# Substitutions in a minibinder against a putative pre-16S rRNA nuclease

The target is a putative pre-16S rRNA nuclease from Chloroflexota: MGRFLSLDVGEKRVGVAICDETQTLARPLFTLKRASKQEDFAKLAAVCREHAIEKVIVGLPKTLRNEEGPQAQRVRRYAVEMQAVLSLPIEFWDERFSSVDAQERLASSNRRPRAKGEIDSAAAAIILQEYLDELTKNQPPTANN

The starting design is a 63-residue minibinder: SEEKEFFRRLLEKLGKEYSEREAYILAYLVFFEITAGRASLAEKKRYYDLLKEAVREWREERQ

Modelled complex:
């Protein structure tokens, strides 16, 4: 089986996560500091080739009313343009745990310092893991999900 | 289990200082750290399942 990549697309950074070849566990991979789209997509394409990625999961922020707002529209445009370069299937996933608020609070904490990229890639890993968990819920036909 | 109790205690400590979302992300980071390079995929999955159960129980206690 191929691996999945997931993205937490922010304004300044893109958190990136990956799963194992059995599609069981997600883990953080790295965080991309956004530059131009051309540079960003080239880096993502290289990662996808290196890890034999078969699908990309993109977190999609929703409003409090569970609707797509301007931020979600920007993410969709980014993903469509990225897909043209990667030539891989893209699936959107509802982002329940936005990294934006968490990053700011954790970065300013007096606790053990965390690199800003560490939080972004962890958020991407949570997105991917929730996606994988949902696939498992739908696997056993007799389970009546 | 001893591992689930570890995650429960971790979440309780984090919940005193961080929001629910922040505590969850930090607990996930700890999970990634303690399982990095130390366990088979099956053992990592077992730890993940225990974390998930601990989070569920922790959230229920906060209601």
């Amino acid at each position: 089986m191929g691996r999945f990549l997931s993205l937490d697309v922010g304004e300044k950074r893109v958190g990136v996560a990956i799963c194992d070849e059995t599609q069981t566990l997600a883990r953080p991979l790295f965080t991309l500091k956004r530059a131009s789209k051309q540079e960003d997509f080239a880096k993502l394409a290289a990662v996808c080739r290196e890890h034999a990625i078969e699908k990309v999961i993109v977190g999609l922020p929703k409003t409090l009313r569970n609707e797509e707002g301007p931020q979600a529209q920007r993410v969709r445009r980014y993903a469509v343009e990225m897909q043209a370069v990667l030539s891989l299937p893209i699936e959107f996933w509802d982002e329940r745990f936005s990294s934006v608020d968490a990053q700011e609070r954790l970065a300013s904490s007096n606790r053990r310092p965390r690199a800003k990229g560490e939080i972004d890639s962890a958020a991407a890993a949570i997105i991917l893991q929730e996606y994988l968990d949902e696939l498992t819920k739908n696997q056993p036909p007799t389970a009546n999900n | 289990s001893e591992e689930k109790e570890f995650f429960r205690r971790l979440l309780e400590k984090l919940g005193k200082e961080y929001s629910e979302r922040e505590a969850y992300i930090l607990a996930y980071l700890v999970f990634f750290e303690i399982t990095a390079g130390r366990a088979s995929l099956a053992e990592k999955k077992r730890y993940y399942d225990l974390l998930k159960e601990a989070v569920r129980e922790w959230r229920e206690e906060r209601q």

The site combines a helical surface of the target, including Ile119, Ala122, Ala125 and Ile126, with a loop and strand running from Thr24 to Pro28. The target's Phe97 offers another hydrophobic surface, while Arg105, Arg114, Glu118 and Asp133 supply charges. The binder meets this site mainly through its second and third helices.

All structures and binding changes here come from computational prediction, and none is measured. Each candidate is compared with the template, the best design so far, which is initially the starting design.

## Lys45→Asn

Lys45→Asn, in the binder's third helix, is predicted to be harmful. The lysine lies against the target's Thr24 and Leu25, whereas with asparagine the binder cannot be placed reliably. The shorter side chain may fail to reach that loop. The template keeps its lysine.

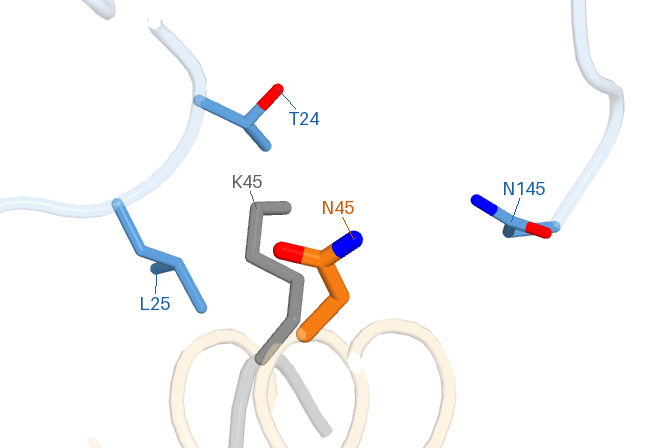
Lys45→Asn, with the old side chain in gray, the new one in orange, and target residues Thr24, Leu25 and Asn145 in blue. Throughout, dashed lines are the polar contacts of just the one model drawn; the text counts only contacts that most of the models share.

## Leu26→Asp and Leu41→Ala

With Leu26→Asp in the second helix and Leu41→Ala in the third, predicted affinity decreases. In the template, Leu26 touches the target's Leu106, and Leu41 meets its Asp20 and Leu25. The candidate has no well-defined binding mode and is dropped. Adding charge at one hydrophobic contact or shrinking the other could each be responsible.

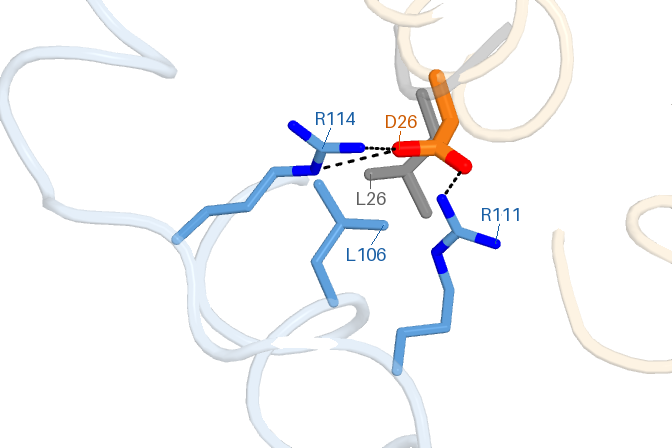
Leu26→Asp beside target residues Leu106, Arg111 and Arg114.

## Lys44→Tyr

Lys44→Tyr, in the third helix, gives a predicted loss. The lysine only grazes the target's Leu25, yet replacing it leaves the complex uncertain. So light a contact explains little, although a rigid ring may be hard to accommodate here. Lys44 stays.

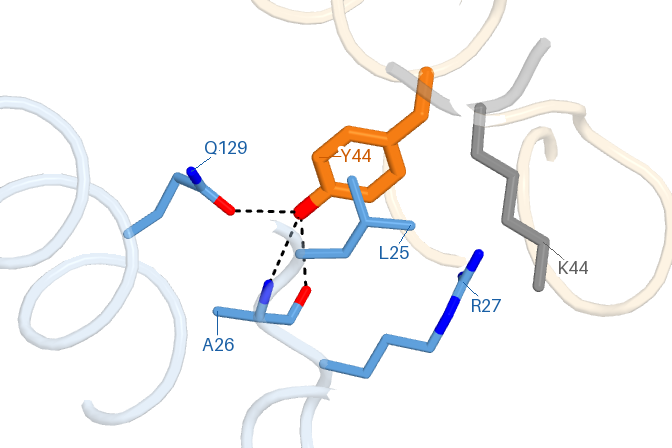
Lys44→Tyr with the target's Leu25, Ala26, Arg27 and Gln129.

## Ile25→Ala

The second-helix substitution Ile25→Ala is expected to reduce affinity. Isoleucine rests against the target's Ile126, and the alanine candidate finds no dependable position. A lone methyl group probably covers too little of this hydrophobic surface, so the template is unchanged.

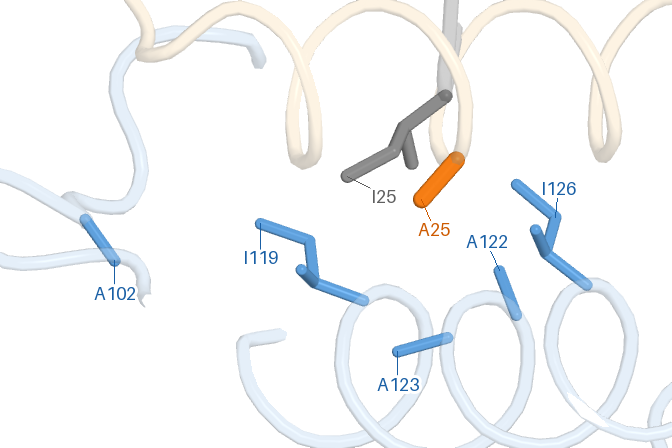
Ile25→Ala near the target's Ile119, Ala122, Ala123 and Ile126.

## Phe32→Ser

Phe32→Ser, further along the second helix, is predicted to be harmless, with no clear gain. Phenylalanine contacts the target's Arg27, Pro28 and Ala125, while serine keeps only Pro28. Among other shifts, the binder's Tyr28 picks up the target's Ala125 and a hydrogen bond to the Ala26 backbone, which may compensate. Serine is not adopted.

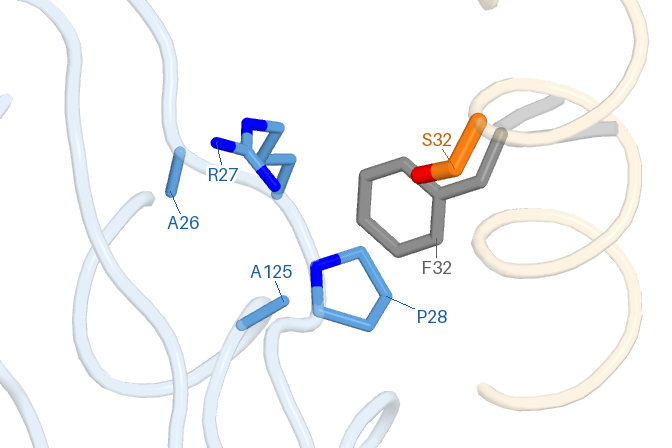
Phe32→Ser beside target residues Ala26, Arg27, Pro28 and Ala125.

## Leu29→Lys and Lys45→Gly

Combining Leu29→Lys in the second helix with Lys45→Gly in the third produces a predicted loss. Leu29 sits against the target's Arg114, Glu118 and Ala122, and Lys45 against its Thr24 and Leu25. No convincing complex emerges, and the pair is discarded. Lysine may bury a charge, and glycine may loosen the helix as well as remove a contact, but their effects cannot be separated.

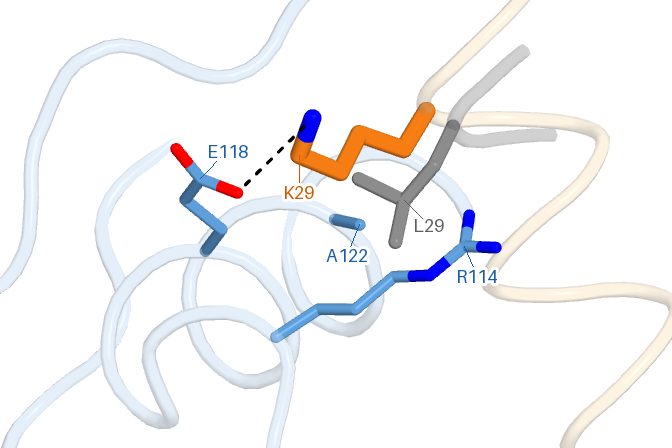
Leu29→Lys among the target's Arg114, Glu118 and Ala122.

## Arg59→Ile

Predicted affinity decreases with Arg59→Ile, near the end of the third helix. Arginine lies against the target's Phe97, and with isoleucine the binder's placement becomes doubtful. A short, branched side chain may not reach the ring. The template retains arginine.

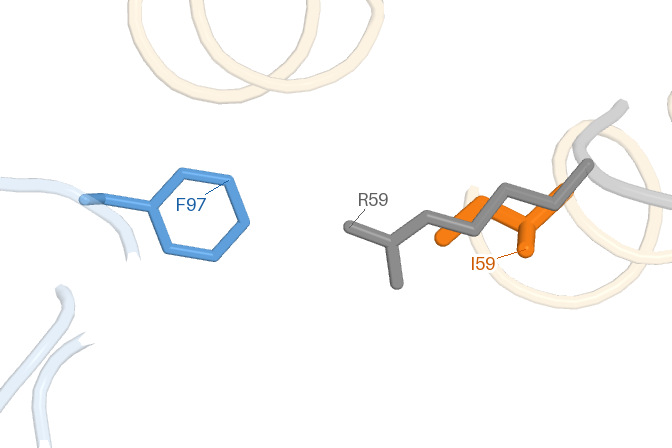
Arg59→Ile next to the target's Phe97.

## Phe32→Tyr

Phe32→Tyr brings a large predicted gain. Of phenylalanine's target partners, Arg27, Pro28 and Ala125, tyrosine holds only Pro28. One helical turn away, however, the binder's Tyr28 gains the target's Pro28, Ala122 and Ala125, while the binder's Ile25, Lys45 and Tyr48 give up some packing.

A ring with a polar tip may help Tyr28 settle into the site. This is tentative, since serine also gives Tyr28 new contacts without a predicted gain. The candidate becomes the template.

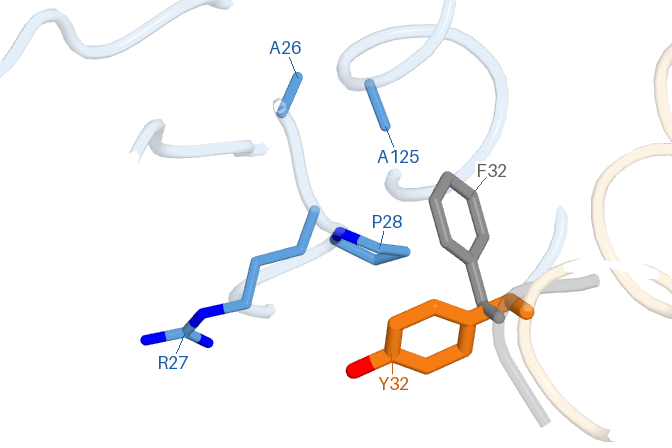
Phe32→Tyr beside target residues Ala26, Arg27, Pro28 and Ala125.

## Tyr48→Asn

Tyr48→Asn, in the third helix, is expected to reduce affinity sharply. The template's tyrosine leans on the target's Gln129, while the asparagine candidate has no reliable bound arrangement. A small amide probably cannot replace the broad face of the ring, and Tyr48 stays.

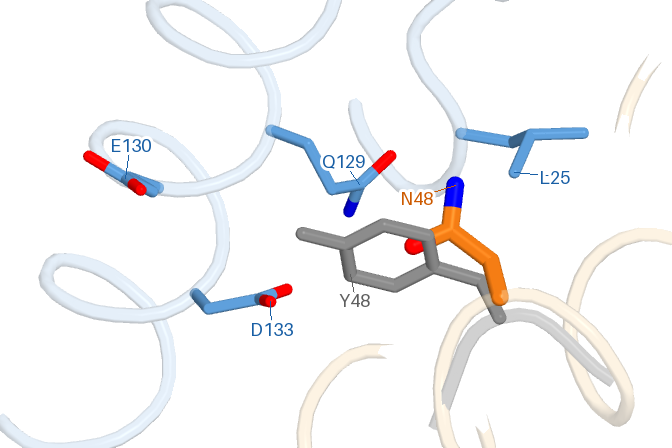
Tyr48→Asn with the target's Leu25, Gln129, Glu130 and Asp133.

## Tyr32→Phe and Thr35→Val

Together, Tyr32→Phe and Thr35→Val in the second helix cause a large predicted loss. Phenylalanine keeps the target's Pro28 and adds Ala122 and Ala125, but the binder's Tyr28 loses those same partners. Its Tyr48 gains a hydrogen bond to the target's Asp133, and neither side chain at binder position 35 makes a lasting contact.

The pattern supports the idea that Tyr32 helps seat Tyr28, although valine may contribute to the loss. Neither substitution is kept.

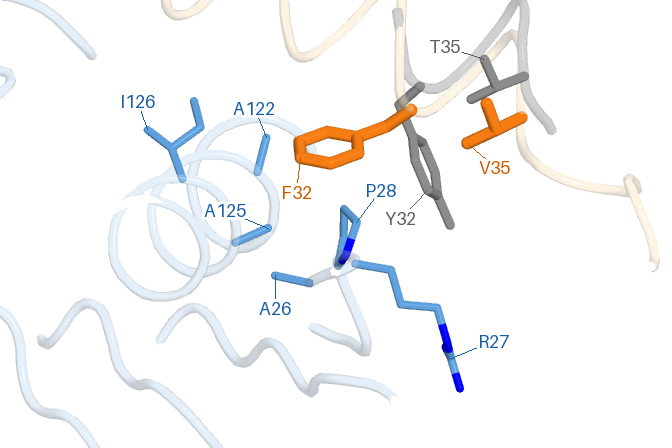
Tyr32→Phe and Thr35→Val with target residues including Pro28, Ala122 and Ala125.

## Leu29→Arg

Leu29→Arg is predicted to be very harmful. Leucine fits against the target's Arg114, Glu118 and Ala122, whereas arginine leaves the binding mode unresolved. Despite the nearby glutamate, this spot seems to prefer a compact nonpolar group, consistent with the earlier candidate carrying lysine here. Leucine remains.

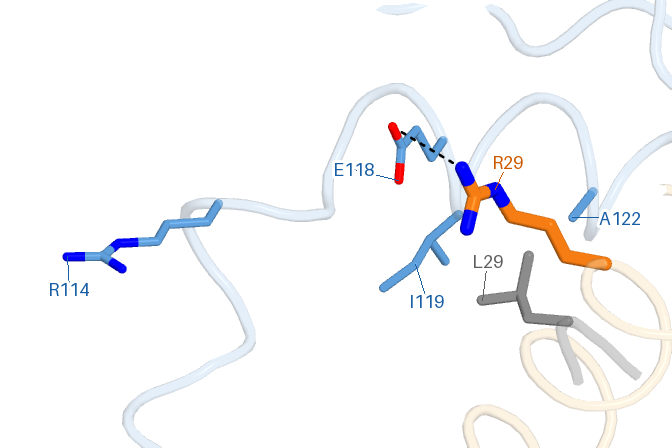
Leu29→Arg among the target's Arg114, Glu118, Ile119 and Ala122.

## Tyr24→Val

With Tyr24→Val in the second helix, predicted affinity decreases greatly. Tyrosine spans the target's Phe97 and Ile126, and the valine candidate cannot be positioned with confidence. Valine is probably too short for this patch, and its branching is generally unfavorable in helices. It is set aside.

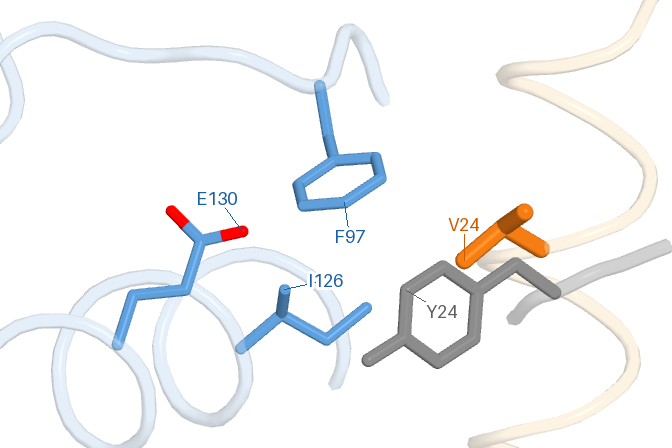
Tyr24→Val near target residues Phe97, Ile126 and Glu130.

## Lys45→Arg

Lys45→Arg results in a large predicted loss. In the current template, lysine touches the target's Thr24 and forms a salt bridge with its Asp133. Arginine preserves the charge but yields no trustworthy complex, suggesting that the size and shape of the charged tip matter too. The template stands.

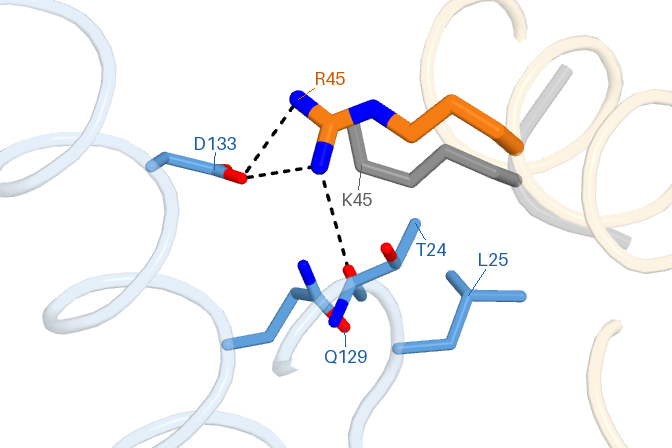
Lys45→Arg with the target's Thr24, Leu25, Gln129 and Asp133.

## Tyr48→Leu

Tyr48→Leu is predicted to be strongly harmful. Tyrosine's packing against the target's Gln129 gives way to an uncertain interface. Since polar asparagine and nonpolar leucine both fare badly, the position probably depends on tyrosine's reach, flat ring or hydroxyl. Tyrosine is retained.

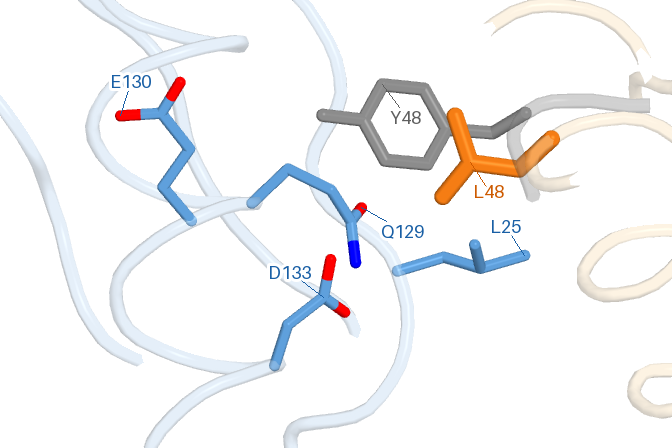
Tyr48→Leu with the target's Leu25, Gln129, Glu130 and Asp133.

## Glu22→Met and Tyr24→Phe

Predicted affinity increases with Glu22→Met and Tyr24→Phe, both in the second helix. Glutamate contacts the target's Ala102 and forms a salt bridge with Arg105, while methionine meets the target's Ile119 instead. Phenylalanine keeps the target's Ile126 but not Phe97, and the binder's Leu26 loses touch with the target's Leu106.

New hydrophobic packing may outweigh the salt bridge, while phenylalanine preserves the ring that valine lacks. Neither substitution is tested alone, so the credit belongs to the pair. Both enter the template.

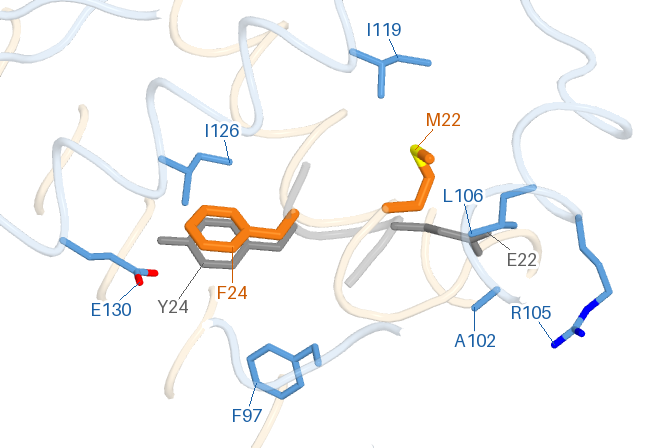
Glu22→Met and Tyr24→Phe with target residues including Phe97, Arg105, Ile119 and Ile126.

## Tyr47→Met

Tyr47→Met, in the third helix, is expected to enhance affinity. Neither side chain consistently touches the target, so direct contacts do not explain the result. An effect on the packing of the binder's own helices is possible. Methionine is carried forward.

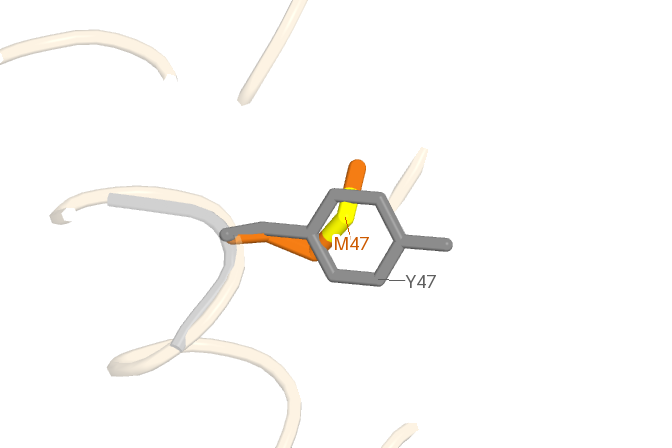
Tyr47→Met, with no target residue close enough to be drawn.

## The final design

The best design carries Glu22→Met, Tyr24→Phe, Phe32→Tyr and Tyr47→Met. It shows a large predicted gain over the start, and its interface is modelled with confidence.

Its sequence is: SEEKEFFRRLLEKLGKEYSERMAFILAYLVFYEITAGRASLAEKKRMYDLLKEAVREWREERQ

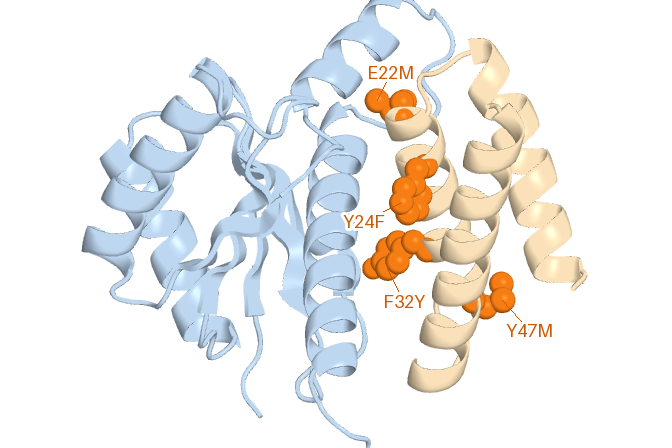
The final complex, with the target in pale blue, the binder in pale orange and the substituted side chains as orange spheres.

## What this target wants from a binder

The predictions favor a largely hydrophobic face on the binder's second helix. In the final complex, Met22 and Ile25 meet the target's Ile119, Phe24 spans its Phe97 and Ile126, and Leu29 reaches its Ala122. The binder's Tyr28 lies between the target's strand and helix, hydrogen bonding to the Ala26 backbone. Beside it, position 32 does better with tyrosine than with phenylalanine or serine.

On the third helix, the predictions favor lysine at position 45 and tyrosine at 48, with methionine at 47 away from direct contact. Salt bridges complete the interface, joining the binder's Lys45 and Lys52 to the target's Asp133, and the binder's Glu33 to the target's Arg114.

The predictions argue against small side chains at binder positions 24 and 25, positive charge at 29, tyrosine at 44, isoleucine at 59, and the pairing of Asp26 with Ala41. They also call for care with chemically similar replacements, since an added hydroxyl at position 32 gives a large predicted gain and arginine at 45 a large predicted loss.